The starting design was a nanobody modelled against a helical face of erythropoietin and the loop beside it. Every structure and binding outcome described here was computed, not measured.

Target sequence: MGCAEGCSFRENITVPDTKVNFHAWKRMEVEQQALDVWQGLALLSEGILRGQALLANSSQMSETLQLHVDKAISGLRSLTSLLRALESQKEATSLPDAAASAVPLRTFTVDTLCKFFRIYSNFLRGKLKLYTREACRTGDR

Starting nanobody: QLQLVESGGGLVQAGGSMRLSCAASRNIFIYQMGWHRQAPGKQRELVAKIGFLDTDYADSVKGRFTISRDNTKNTVYLQMNSLKVEDTAVYYCAAENLFSGQTYWGQGTQVTVSS

Structure prediction before any mutation:
Amino acid sequence: MGCAEGCSFRENITVPDTKVNFHAWKRMEVEQQALDVWQGLALLSEGILRGQALLANSSQMSETLQLHVDKAISGLRSLTSLLRALESQKEATSLPDAAASAVPLRTFTVDTLCKFFRIYSNFLRGKLKLYTREACRTGDR
Amino acid sequence: QLQLVESGGGLVQAGGSMRLSCAASRNIFIYQMGWHRQAPGKQRELVAKIGFLDTDYADSVKGRFTISRDNTKNTVYLQMNSLKVEDTAVYYCAAENLFSGQTYWGQGTQVTVSS
Repeated sequence: MGCAEGCSFRENITVPDTKVNFHAWKRMEVEQQALDVWQGLALLSEGILRGQALLANSSQMSETLQLHVDKAISGLRSLTSLLRALESQKEATSLPDAAASAVPLRTFTVDTLCKFFRIYSNFLRGKLKLYTREACRTGDR
Repeated sequence: QLQLVESGGGLVQAGGSMRLSCAASRNIFIYQMGWHRQAPGKQRELVAKIGFLDTDYADSVKGRFTISRDNTKNTVYLQMNSLKVEDTAVYYCAAENLFSGQTYWGQGTQVTVSS
């Protein structure tokens, strides 16, 4: 991908833990699942904007790579809108104040844009997919 | 429930800079965070707000103020540059739950810009 050694950040970027322990995930309350997903979205959104800023005016940021960043930002914006719409369909789902859920803040850091995109992709295929499949199934009622 | 504590206010000369901080008692990732201000005898007005990917500023502060957030530290910042006497006000941190619309407010921090 045009992002080998040239996509290094001079600061580490915080990203969510994307590993899914399926058994533990299924035992979580739905509100906790939602908060875990929203934490991931918030960190990825903050991270992509930070990564773009760190690489601004860098020779490392090719036109093709900038298009991938723009697509990721657009995707995160669309996902945020979709999930807000799904949450508004649920009668009892005001997300609780996040600290009241005792949300485990499991995060990592990455030092390259390519590592960031790997985390983003893993989040989409893991936690987000699990959450949206359940939310869509419930919302069909 | 969610408690917000502002800091960083004080006295500054016109043309100067100041950075406000807002510490939240819990993580803030489901909130739209913002800064409002209220000058004596005036209504409270929005200064800046920040969601996940978007920021928005009052016209009077565009180009001079920058809002940012650090979800891992449960903190929101307002960097204020090129301060004017008109910026004198009590500045309040606000957190709006993105889904319920419930809003929490801090106690405020005084910013005074002297000529």

Residues are numbered sequentially along each chain, not by an antibody scheme. From the nanobody's CDR2, F52 and L53 lay against the target helices, while D54 formed a salt bridge with target R77. F29 in CDR1 and F99 in CDR3 joined F52 around target W38. Nearby, binder L98 leaned on target R84, and binder Y31 and Y104 hydrogen-bonded to D97 in the target loop. Each variant was made from the best design so far, called the parent, and compared with it.

## Variant 1: Q32→A

Q32, in the binder's CDR1, had no lasting contact with the target. Trimming it to alanine left predicted binding essentially unchanged. The alanine made no steady contact either, which suggests this side chain mattered little to the interface. The starting design remained the parent.

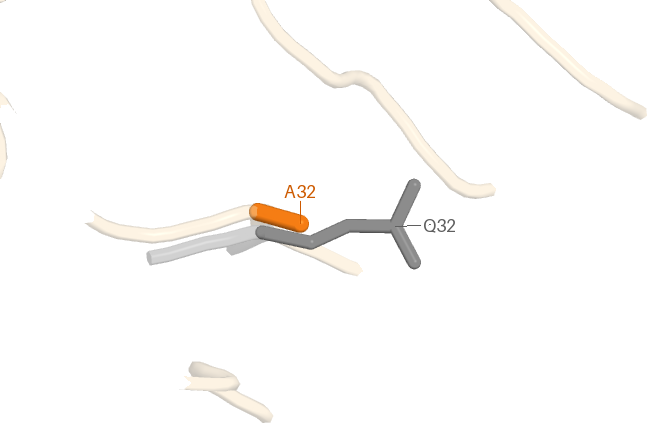
Q32→A, with the old side chain in gray and the new in orange; target residues, blue in close-ups, are too distant to appear here. These views use one predicted model apiece and draw its polar contacts as dashes; the text counts only contacts that most of the models share.

## Variant 2: N27→D and L98→Y

N27 in CDR1 only grazed target A99 and V103, while L98 in CDR3 rested against target R84 and made a backbone hydrogen bond to it. The double mutant performed about as well as the parent in silico and was not kept. D27 brushed target Q39, S101 and L105, and Y98 preserved both interactions with R84, so apparently little was gained or lost.

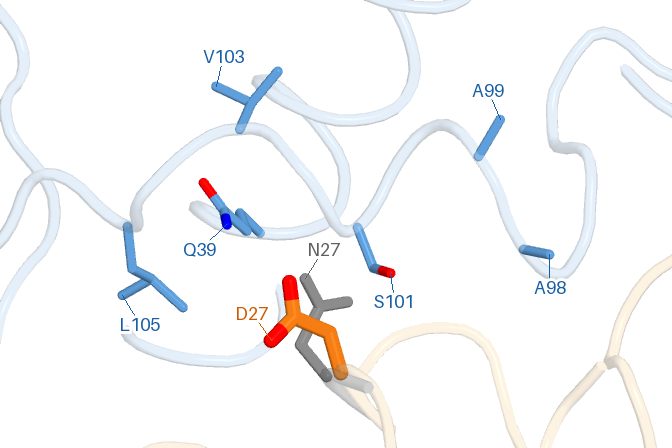
N27→D, shown with target Q39, A98, A99, S101, V103 and L105.

## Variant 3: Y104→R

Y104 in CDR3 hydrogen-bonded to target D97. With arginine in its place, the modelled interface was no better or worse, and the parent stayed. R104 formed a salt bridge with D97, while binder F99 lost contact with target R84. The charge pair seemed to offer no net advantage over the neutral hydrogen bond.

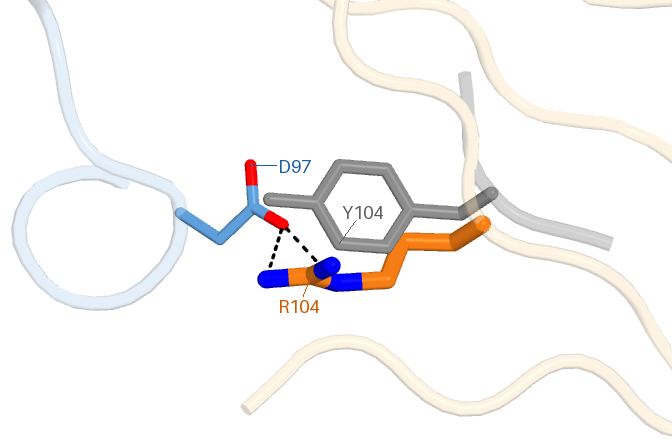
Y104→R beside target D97.

## Variant 4: F29→Y

The ring of F29 in CDR1 lay against target L35, W38 and Q39. Adding a hydroxyl made no appreciable difference to predicted binding, so the mutation was not carried forward. Y29 sat further along the helix, on Q39, A42 and L43. Binder N71 gained packing against target E46, and binder F99 lost target R84. The tyrosine apparently traded one patch for a comparable one.

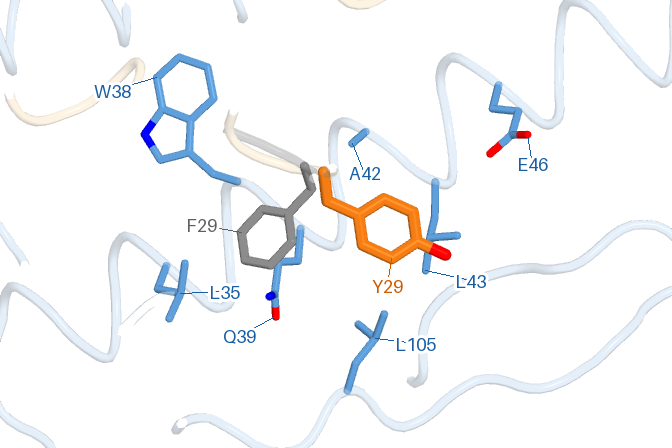
F29→Y among target L35, W38, Q39, A42 and L43.

## Variant 5: F29→D

The same phenylalanine, with its contacts to target L35, W38 and Q39, next became aspartate. Predicted binding was far weaker, and the parent was retained. The variant could not be placed reliably on the target, so its contacts are unknown. A short, charged side chain probably made a poor partner for this largely nonpolar patch.

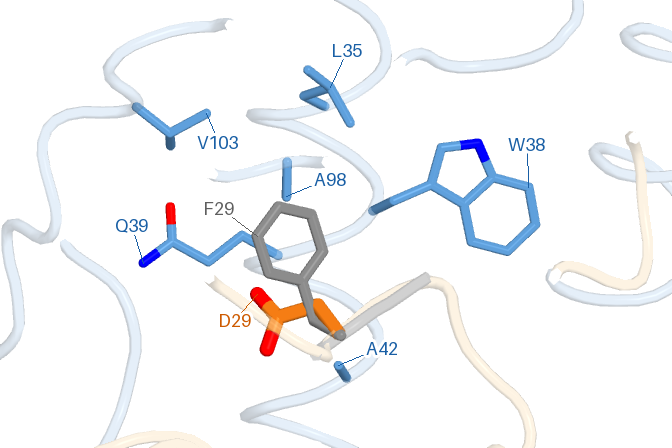
F29→D laid onto the parent's pose, near target L35, W38, Q39 and A42.

## Variant 6: Y104→K

Lysine replaced the CDR3 tyrosine that hydrogen-bonded to target D97. This variant was predicted to bind about as well as the parent and was set aside. K104 found no stable partner, and binder F99 again lost target R84. Together with the arginine result, this suggests that a bond from position 104 to D97 was dispensable in this parent.

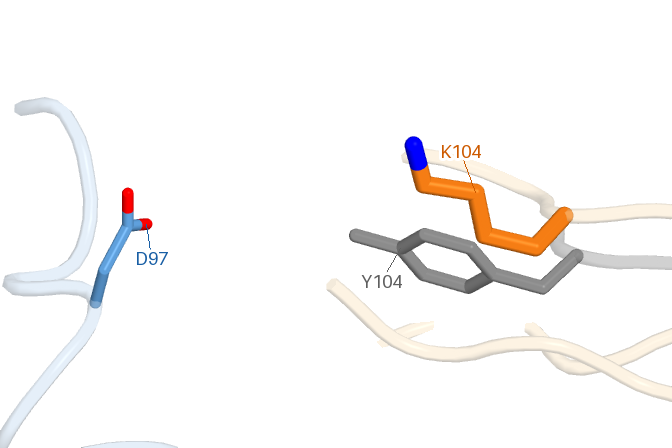
Y104→K beside target D97.

## Variant 7: L53→G

L53 in CDR2 nestled among target S45, L49, L76 and R77, spanning neighbouring helices. Removing its side chain reduced predicted binding, so leucine stayed. No trustworthy pose emerged for the variant. Glycine presumably left the space between the helices unfilled, and may also have loosened the loop.

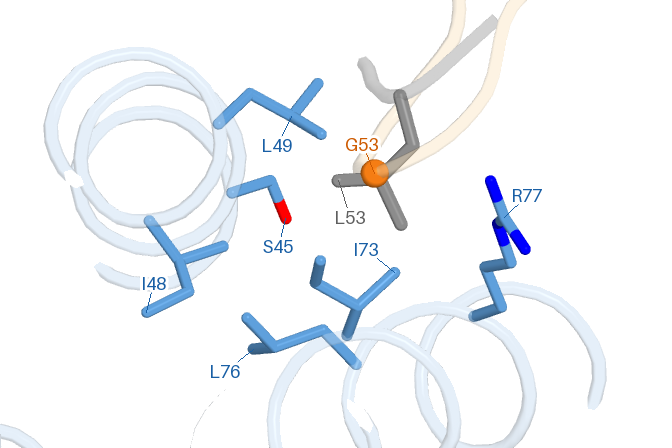
L53→G with target S45, I48, L49, I73, L76 and R77.

## Variant 8: F52→L

F52 in CDR2 touched target W38, L41, A42 and T80. With leucine there, the modelled interface improved greatly, and this variant became the parent.

L52 itself touched only W38 and A42, but other binder residues gained. F29 added a backbone hydrogen bond to target W38 and packing against L43, and binder L98 also reached W38. A plausible reading is that the rigid ring had been too bulky, and a smaller hydrophobic side chain let the surrounding loops settle.

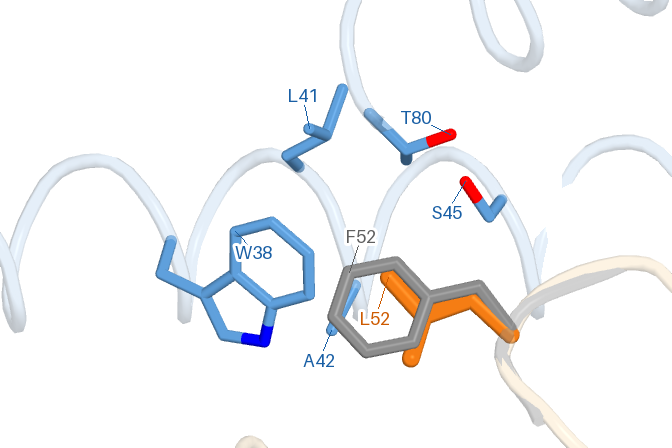
F52→L with target W38, L41, A42, S45 and T80.

## Variant 9: F99→H and Q102→N

Both mutations were in CDR3. In the new parent, F99 contacted target W38, R84, E87, T93 and L95, whereas Q102 scarcely reached target D97. The pair outperformed the parent in silico and was carried forward alongside F52→L.

The nanobody shifted on the target. H99 hydrogen-bonded to target E31 and E87 and packed against them, A34 and W38. N102 hydrogen-bonded to target D97 and the backbone of L95. Elsewhere, binder L52 exchanged W38 for L41, binder I30 picked up W38, and F29 lost its backbone hydrogen bond. Histidine may suit this acidic pocket because it is both flat and polar, but neither mutation was tested alone, so the credit belongs to the pair.

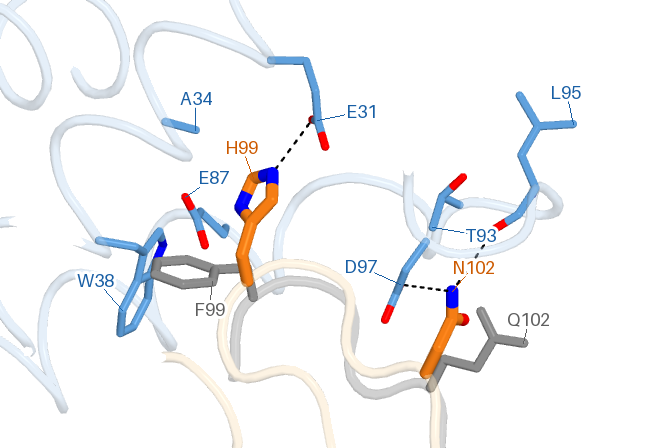
F99→H and Q102→N, with the old binder laid onto the new pose near target E31, W38, E87, L95 and D97.

## Variant 10: S100→W

S100 in CDR3 made a hydrogen bond to target D97. Swapping it for tryptophan sharply reduced predicted binding, and the mutation was dropped. W100 lay against target E31 and L95, but the serine's bond was gone. So were the hydrogen bonds from H99 to E31 and from N102 to D97, along with binder N97's packing on D97. The large ring probably disrupted a polar network without offering enough in return.

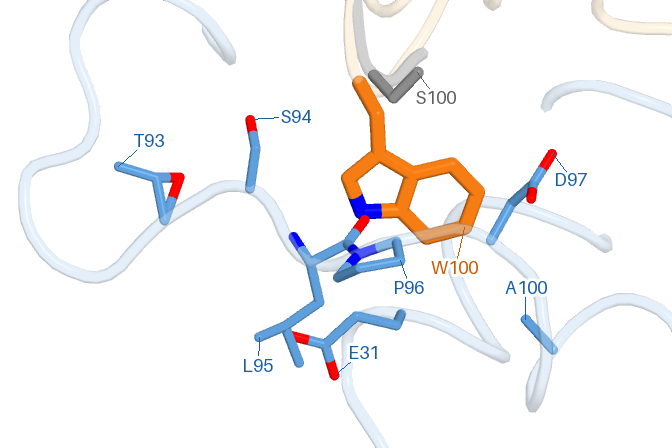
S100→W near target E31, L95, P96 and D97.

## Variant 11: L98→F

L98 in CDR3 now sat against both W38 and R84 of the target. The modelled interface deteriorated markedly with phenylalanine, leaving the parent in place. F98 touched the same residues, and binder I30 and L52 even gained contacts, although H99 lost W38.

The contacts do not fully explain so large a drop. Tyrosine had been tolerated here in variant 2, so any crowding by a ring may be specific to the later parent and its shifted pose.

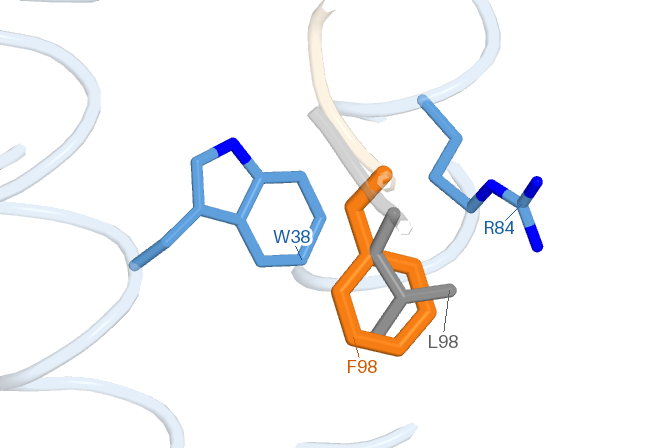
L98→F with target W38 and R84.

## Variant 12: L98→E

Here the leucine lying against target W38 and R84 became glutamate. The variant was predicted to bind far worse and was not kept. E98 did form a salt bridge with R84, but it gave up W38, and the pose moved. Binder R26 and F29 gained contacts, while Y31 lost its hydrogen bond to target D97, and L52 and D54 lost packing on target L41 and R77. The new charge pair seemingly could not repay the loss of leucine's nonpolar fit.

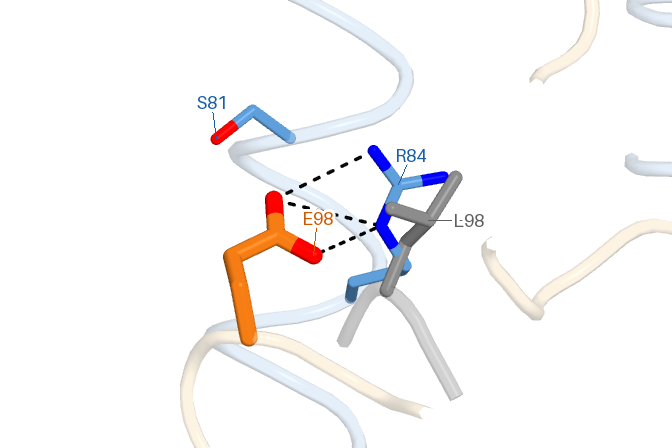
L98→E, with the old binder laid onto the new pose beside target S81 and R84.

## Variant 13: F29→L

In the current parent, F29 of CDR1 rested on target Q39, A42 and L43. Leucine gave stronger predicted binding, and this variant became the parent. L29 kept the same partners, and N71 in the binder's framework gained a hydrogen bond to target E46. The smaller side chain may have covered the patch while letting the framework sit more favorably.

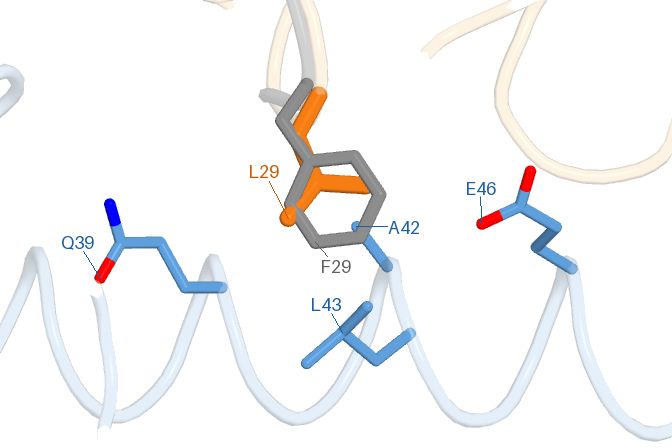
F29→L with target Q39, A42, L43 and E46.

## Variant 14: S100→R

Arginine took the place of the CDR3 serine that bonded to target D97. Predicted binding was about the same, so serine stayed. R100 formed a salt bridge with target E31 and a hydrogen bond to the backbone of target L95, while binder N97 and N102 lost interactions with D97. Tryptophan had caused those losses too, but arginine probably offset them with polar bonds of its own.

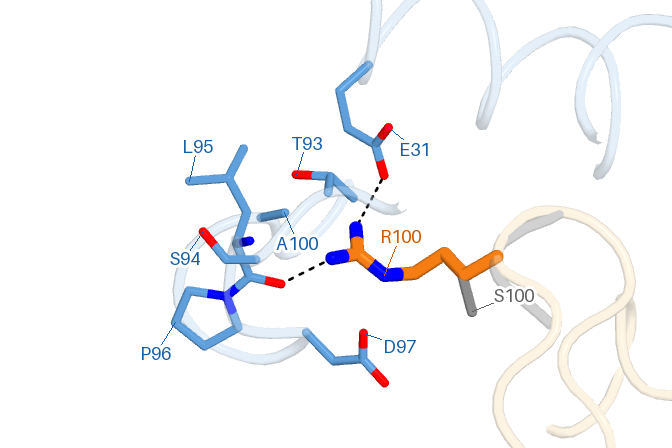
S100→R near target E31, L95, P96 and D97.

## Variant 15: L53→Y

L53 in CDR2 was tucked among target S45, L49, I73, L76 and R77. The tyrosine variant underperformed by a wide margin in silico and was discarded. Y53 touched only target R77 and T80, and binder D54 lost both its packing and its salt bridge with R77. The ring was likely too large for the groove and disturbed its neighbour. Since glycine also fared worse, the site appears to favor an intermediate size.

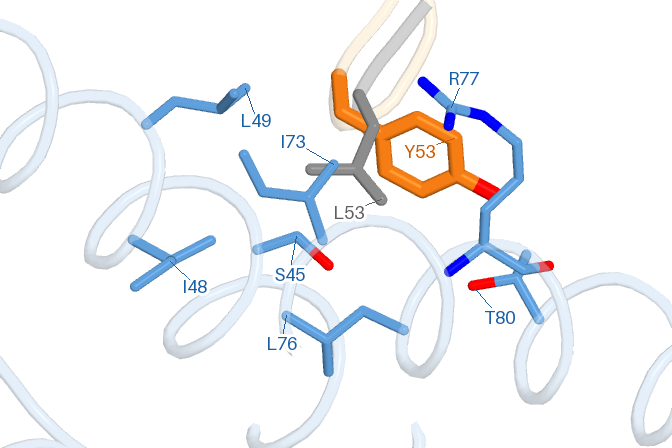
L53→Y with target S45, L49, I73, L76, R77 and T80.

## The final design

The best design overall was variant 13, carrying F29→L, F52→L, F99→H and Q102→N. It was predicted to bind far better than the starting nanobody, and its interface was modelled with confidence.

Final nanobody: QLQLVESGGGLVQAGGSMRLSCAASRNILIYQMGWHRQAPGKQRELVAKIGLLDTDYADSVKGRFTISRDNTKNTVYLQMNSLKVEDTAVYYCAAENLHSGNTYWGQGTQVTVSS

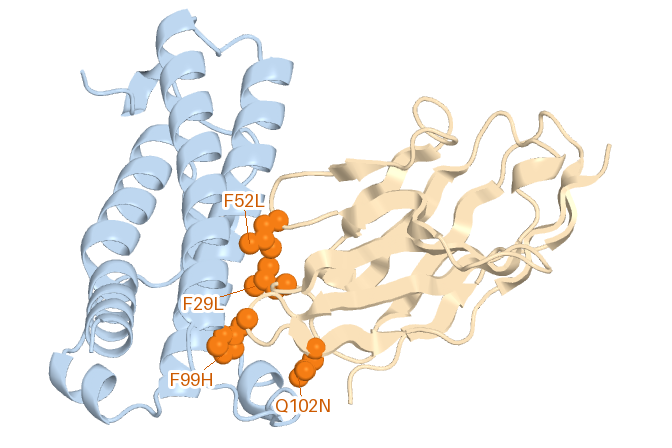
The final complex, with the target in pale blue, the binder in pale orange and the side chains that differ from the start as orange spheres.

## What this target wants

On the helical face, the predictions favor medium-sized hydrophobic side chains. Leucine suited binder position 29 against target Q39, A42 and L43, position 52 against L41 and A42, position 53 between the helices, and position 98 against W38 and R84. At 29 and 52 it outperformed phenylalanine without gaining partners of its own.

Around that core, they favor polar partners for the target's charges. Binder D54 and E96 paired with target R77 and R84, and binder N71 bonded to target E46. H99, favored together with N102, linked target E31 and E87. Target D97 drew hydrogen bonds from binder Y31, N97, S100, N102 and Y104, although position 104 tolerated substitution in the starting design and position 100 later accepted arginine.

The predictions argue against an acidic residue at 29 or 98, glycine or tyrosine at 53, tryptophan at 100, and phenylalanine at 98 in the later pose. An added salt bridge or a larger ring was not enough on its own: the favored side chains fit their site and left their neighbours room to reach the target.